Q: The target is a DUF4468 domain-containing protein.

Target sequence: MKLKIILILLPIFLFGQKKIDNLIEINFIKSHVKYVDSISSFTPEEIQSIYEIPGHAKINGEPTTSSKINTRILKYSNEILRINYNQTDSKEFWIYYYYNTKPIYVELFILRGKKNLLNKKRFYFQNQNITPLTNLKSYDDIREEVKVFIKANELLKSINE

Starting minibinder: MEEVYERYKGLMTEDQRDTFRQLMAADRRARATGSEADKLEVLRIAIQLMLAVRPPVLEAIARSPMLQSYFEN

A: All structures and binding effects here are computed, not measured.

Q: The first step is F71L, in binder helix 5, where phenylalanine rests against the target's R143, V146, K147 and I150. What happens?

A: Predicted binding is stronger, so this becomes the parent sequence for the next substitution. Leucine touches V146 and K147 and adds a backbone hydrogen bond to K147. The smaller side chain may let the backbone settle closer.

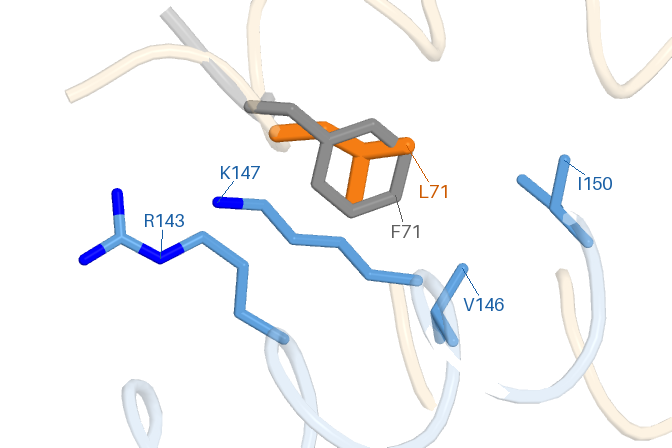
F71L beside target R143, V146, K147 and I150, with the old side chain gray, the new one orange and target residues blue. The close-ups each come from a single predicted structure, whose polar contacts are dashed; some don't hold up in repeat predictions, and the text doesn't count them.

Q: Next door, binder Y70 now has a backbone hydrogen bond to target Y139. What about Y70F?

A: It is predicted to bind more weakly, so tyrosine stays. Removing the hydroxyl leaves that backbone bond intact, and the contacts don't explain the loss.

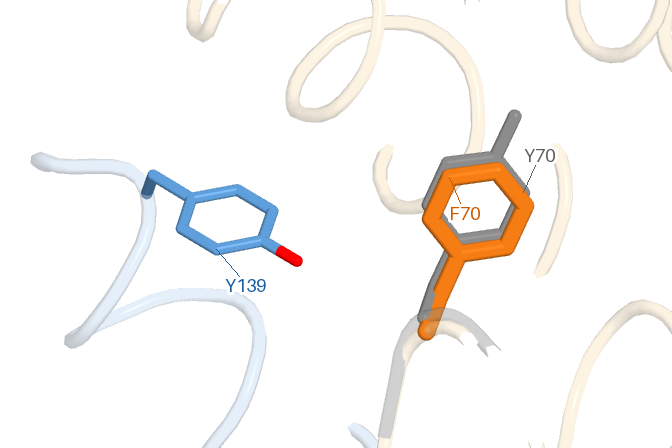
Y70F beside target Y139.

Q: In helix 3, L43 sits among target Y139, I142, R143 and V146. How does L43Y fare?

A: Predicted binding is far weaker, and leucine is retained. The variant cannot be placed reliably on the target; perhaps tyrosine is too bulky here.

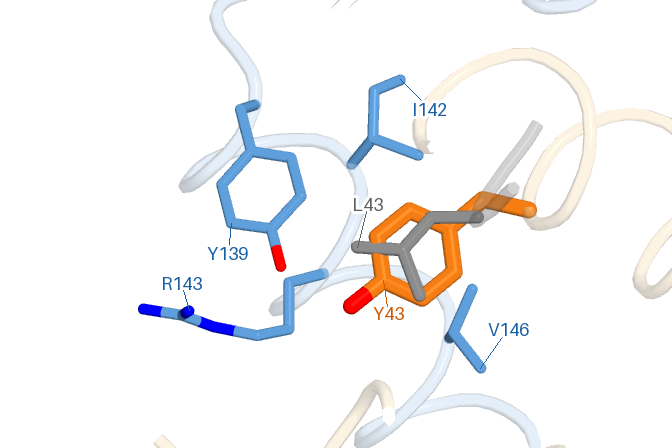
L43Y with target Y139, I142, R143 and V146.

Q: E72R reverses a charge in helix 5, where glutamate has a backbone hydrogen bond to target R143. What follows?

A: The variant is predicted to bind more tightly and becomes the parent sequence. Arginine makes the same backbone bond. Longer-range electrostatics might contribute, but no new contact accounts for the gain.

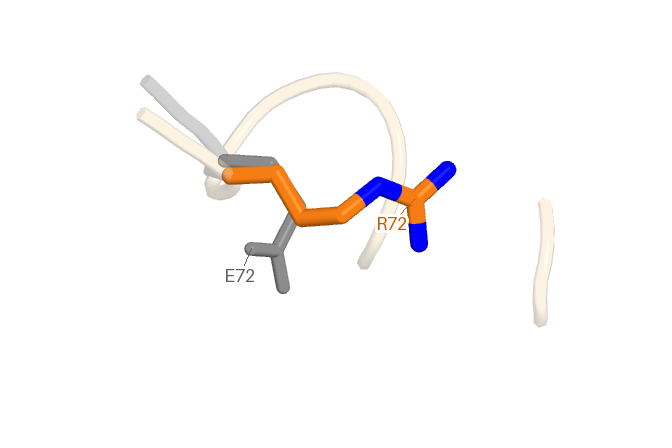
E72R, with no target residue near enough to draw.

Q: And L71W, replacing the leucine against target V146 and K147?

A: Predicted binding is much weaker, so L71 stays. No dependable bound arrangement emerges. Since leucine also outperforms phenylalanine, there may be little room for aromatic rings.

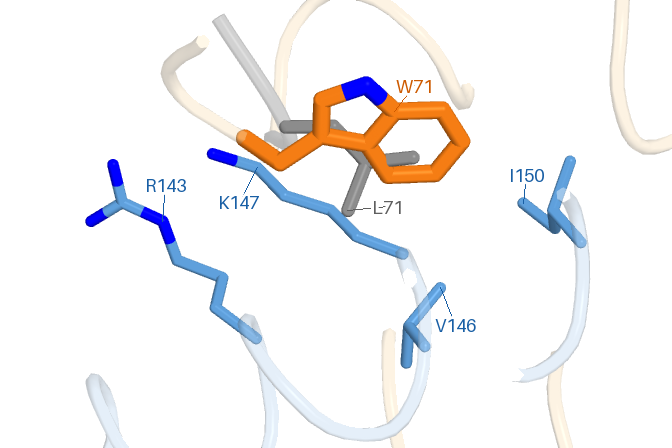
L71W with target R143, V146, K147 and I150.

Q: In helix 4, L58 touches target F149 and N153. What does L58F do?

A: It is predicted to bind far more weakly and is dropped. The ring keeps both neighbors and reaches target I150, while binder R44 gains a hydrogen bond to target N135. These additions leave the decline unexplained.

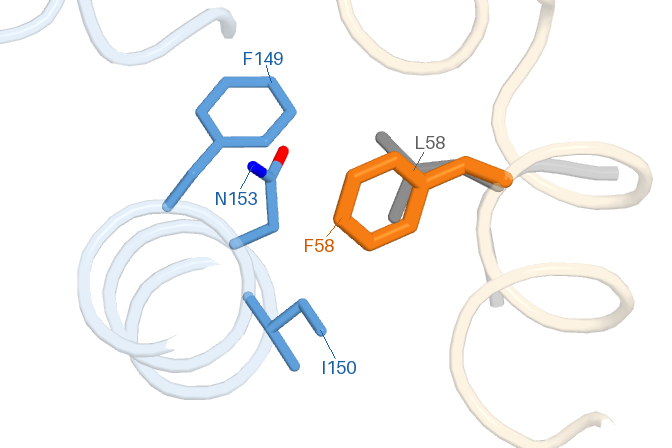
L58F with target F149, I150 and N153.

Q: L67, in helix 5, only grazes target I150. What comes of L67F?

A: Much weaker predicted binding, so leucine remains. Phenylalanine meets target V146, and binder N73 hydrogen-bonds to target R143. However, binder L43 and M50 lose their respective contacts with target V146 and F149, suggesting that the ring displaces helix 3.

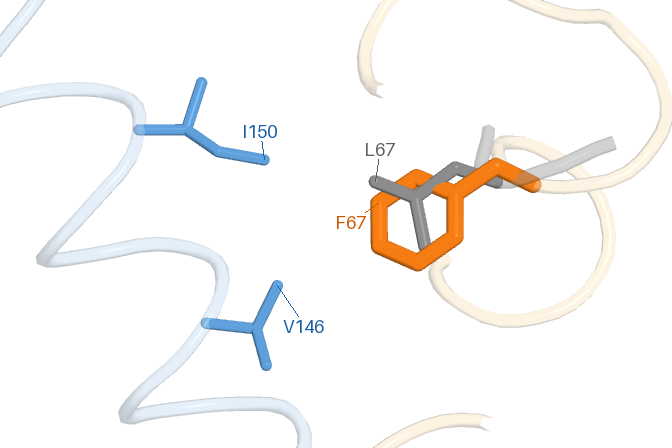
L67F with target V146 and I150.

Q: L40, in helix 3, lies against target Y139. What if L40I moves its branch point?

A: Predicted binding is stronger, and I40 joins the parent sequence. It touches target I142 as well as Y139. That broader nonpolar fit may be the benefit, although binder L51 loses contact with target F125.

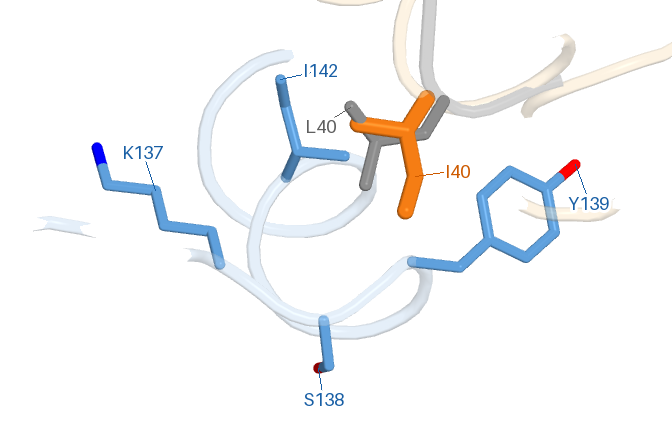
L40I with target K137, S138, Y139 and I142.

Q: Binder L71 now contacts target V146 and K147, with backbone hydrogen bonds to R143 and K147. How about L71A?

A: This variant is predicted to bind much more weakly and is set aside. Alanine keeps only the bond to K147. Binder I47 loses target F125 and F149, and binder M50 loses target I150, though binder L58 and L67 gain contacts. A methyl group seems too small to anchor this position.

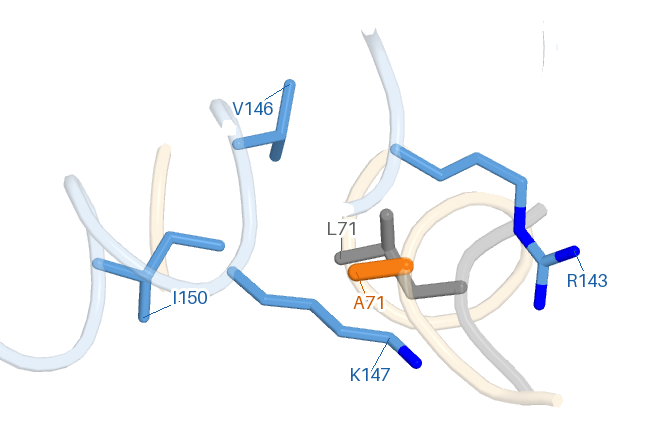
L71A with target R143, V146, K147 and I150.

Q: In helix 3, I47 meets target F125, V146 and F149. What is the effect of I47L?

A: The design is predicted to bind more tightly, so L47 is carried forward. It lies against target E145 and F149, while binder I40 reaches target S138 and binder L51 regains target F125. Different branching may seat the whole helix better.

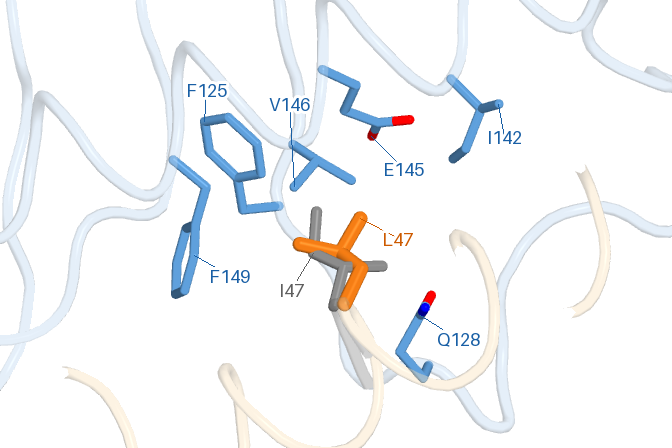
I47L with target F125, E145, V146 and F149.

Q: Earlier in that helix, E36 leans on target Y139. Does E36W matter?

A: Predicted binding is about the same, and glutamate stays. Tryptophan also touches just Y139, so its extra surface apparently goes unused.

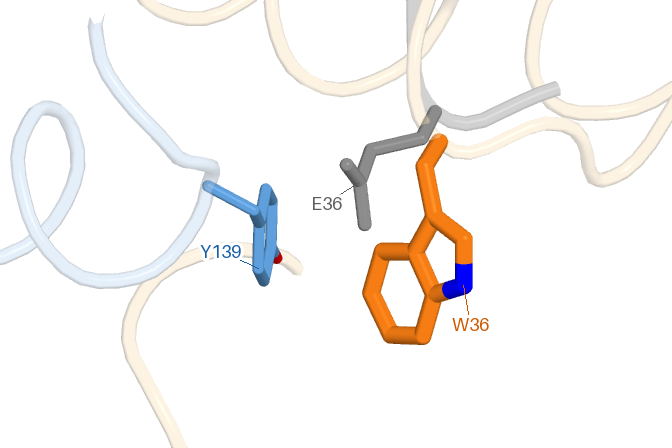
E36W beside target Y139.

Q: What about L47S, replacing the leucine against target E145 and F149?

A: Predicted binding is far weaker, so the parent sequence stands. Serine merely brushes target I130 and V146, and binder I40 loses target S138. A short polar side chain probably leaves this largely hydrophobic patch unfilled.

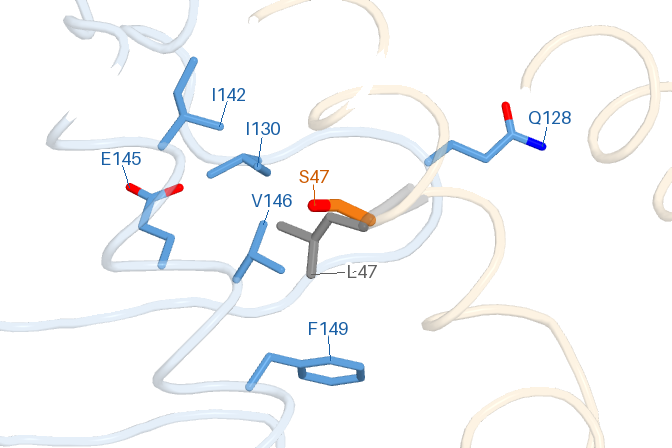
L47S with target I130, E145, V146 and F149.

Q: Binder L58 still touches target F149 and N153. How does L58F fare in the present parent sequence?

A: This time predicted binding hardly changes, and leucine is kept. The ring again adds target I150. The parent sequence has acquired L40I and I47L since the earlier attempt, so tolerance may depend on how helix 3 sits, though neither substitution can be singled out.

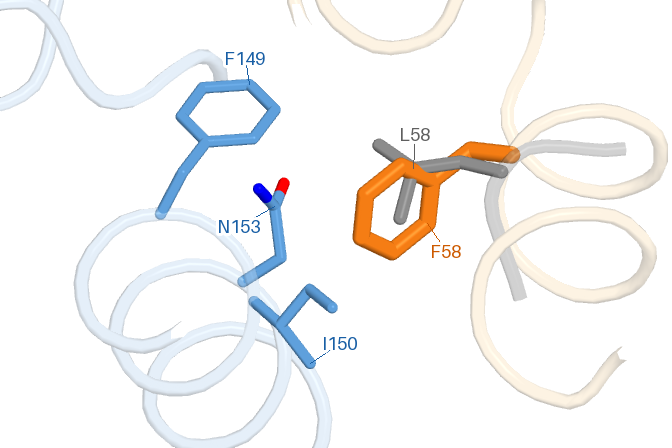
L58F with target F149, I150 and N153.

Q: I40V shortens the binder side chain touching target S138, Y139 and I142. With what result?

A: Predicted binding is similar, and I40 remains. Valine gives up S138 but holds Y139 and I142, which suggests those are the more important partners.

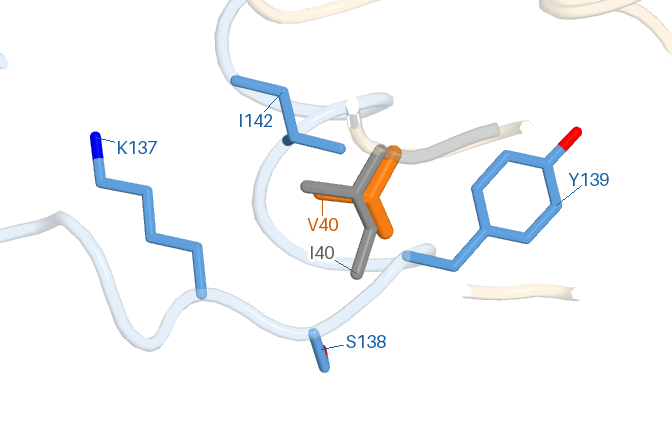
I40V with target K137, S138, Y139 and I142.

Q: And L43Y in this background, where leucine still contacts target Y139, I142, R143 and V146?

A: Again it is predicted to bind far more weakly and is rejected. Tyrosine keeps those neighbors and hydrogen-bonds to R143, while binder V53 gains a backbone hydrogen bond to target K102. The contacts reveal no penalty, but crowding remains plausible.

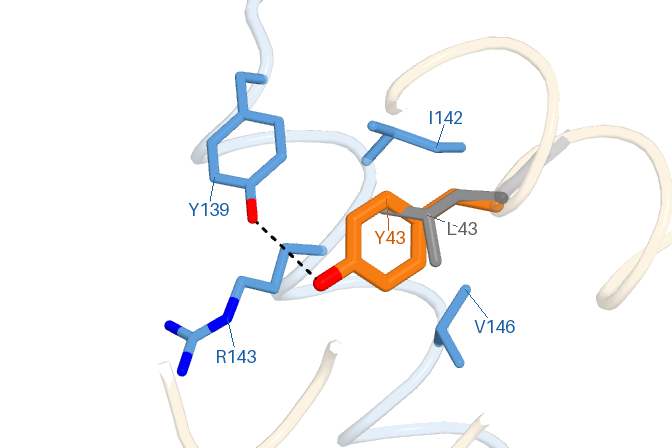
L43Y with target Y139, I142, R143 and V146.

Q: Binder Y70's backbone hydrogen bond now goes to target R143. What does Y70R do?

A: It leaves predicted binding essentially level and is not adopted. The bond shifts to target Y139, binder L71 trades its bond to R143 for packing, and binder L43 loses target V146. Position 70 might prefer a polar group, which phenylalanine lacks, though the parent sequences in those steps differ.

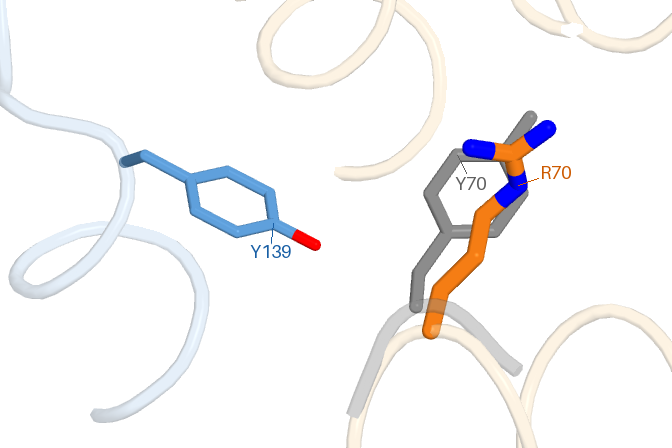
Y70R beside target Y139.

Q: In helix 3, L51 touches target F125, Q128 and F149, with a backbone hydrogen bond to K102. What about L51Y?

A: There is little change in predicted binding, so leucine stays. Tyrosine keeps K102, F125 and F149, exchanges Q128 for target Q126 and N127, and hydrogen-bonds to N127's backbone. Binder L47 also reaches target V146. The new bond may only repay the cost of taking the hydroxyl out of water.

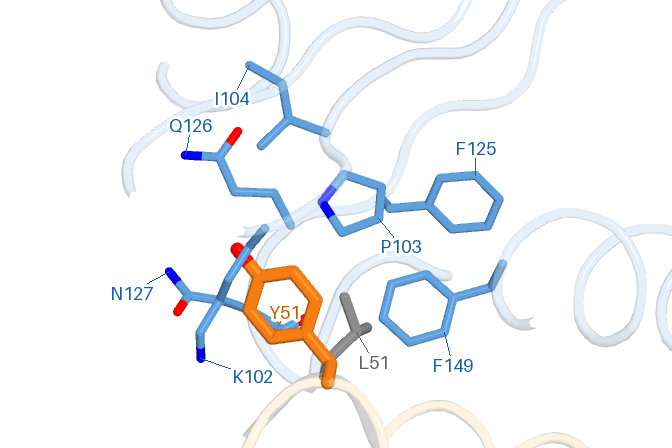
L51Y with target K102, F125, Q126, N127 and F149.

Q: Which design ranks highest overall?

A: The one combining L40I, I47L, F71L and E72R. It is predicted to bind far more tightly than the start, with a confidently modelled interface.

Its sequence: MEEVYERYKGLMTEDQRDTFRQLMAADRRARATGSEADKIEVLRIALQLMLAVRPPVLEAIARSPMLQSYLRN

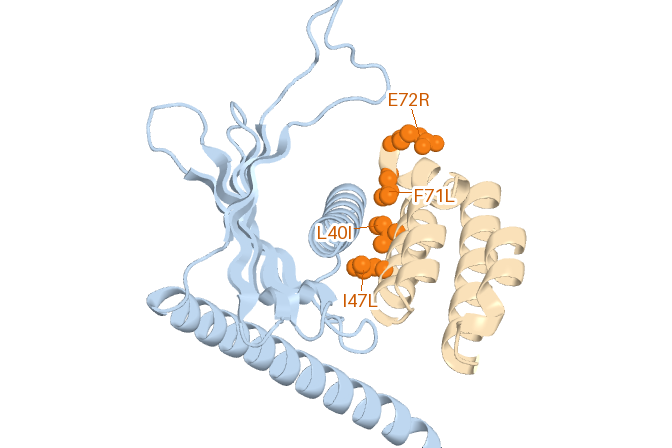
The final complex, with the target pale blue, the binder pale orange and side chains that differ from the start as orange spheres.

Q: What does this target want from a binder?

A: The predictions favor medium-sized aliphatic side chains along the target's helical face of Y139, I142, V146, F149 and I150. On the binder, that means isoleucine or valine at 40 and leucine at 43, 47 and 71. Leucine is the safer choice at 58, and either leucine or tyrosine suits 51.

Around that core, they favor arginine over glutamate at 72, and tyrosine or arginine at 70. The best model also holds backbone hydrogen bonds to target K102, R143 and K147, plus a salt bridge from binder E59 to target K157 that no substitution tests.

They argue against shrinking 47 to serine or 71 to alanine, against aromatic rings at 43, 67 and 71, and against phenylalanine at 70. Fit appears to matter more than bulk, since larger side chains often add contacts without improving predicted binding.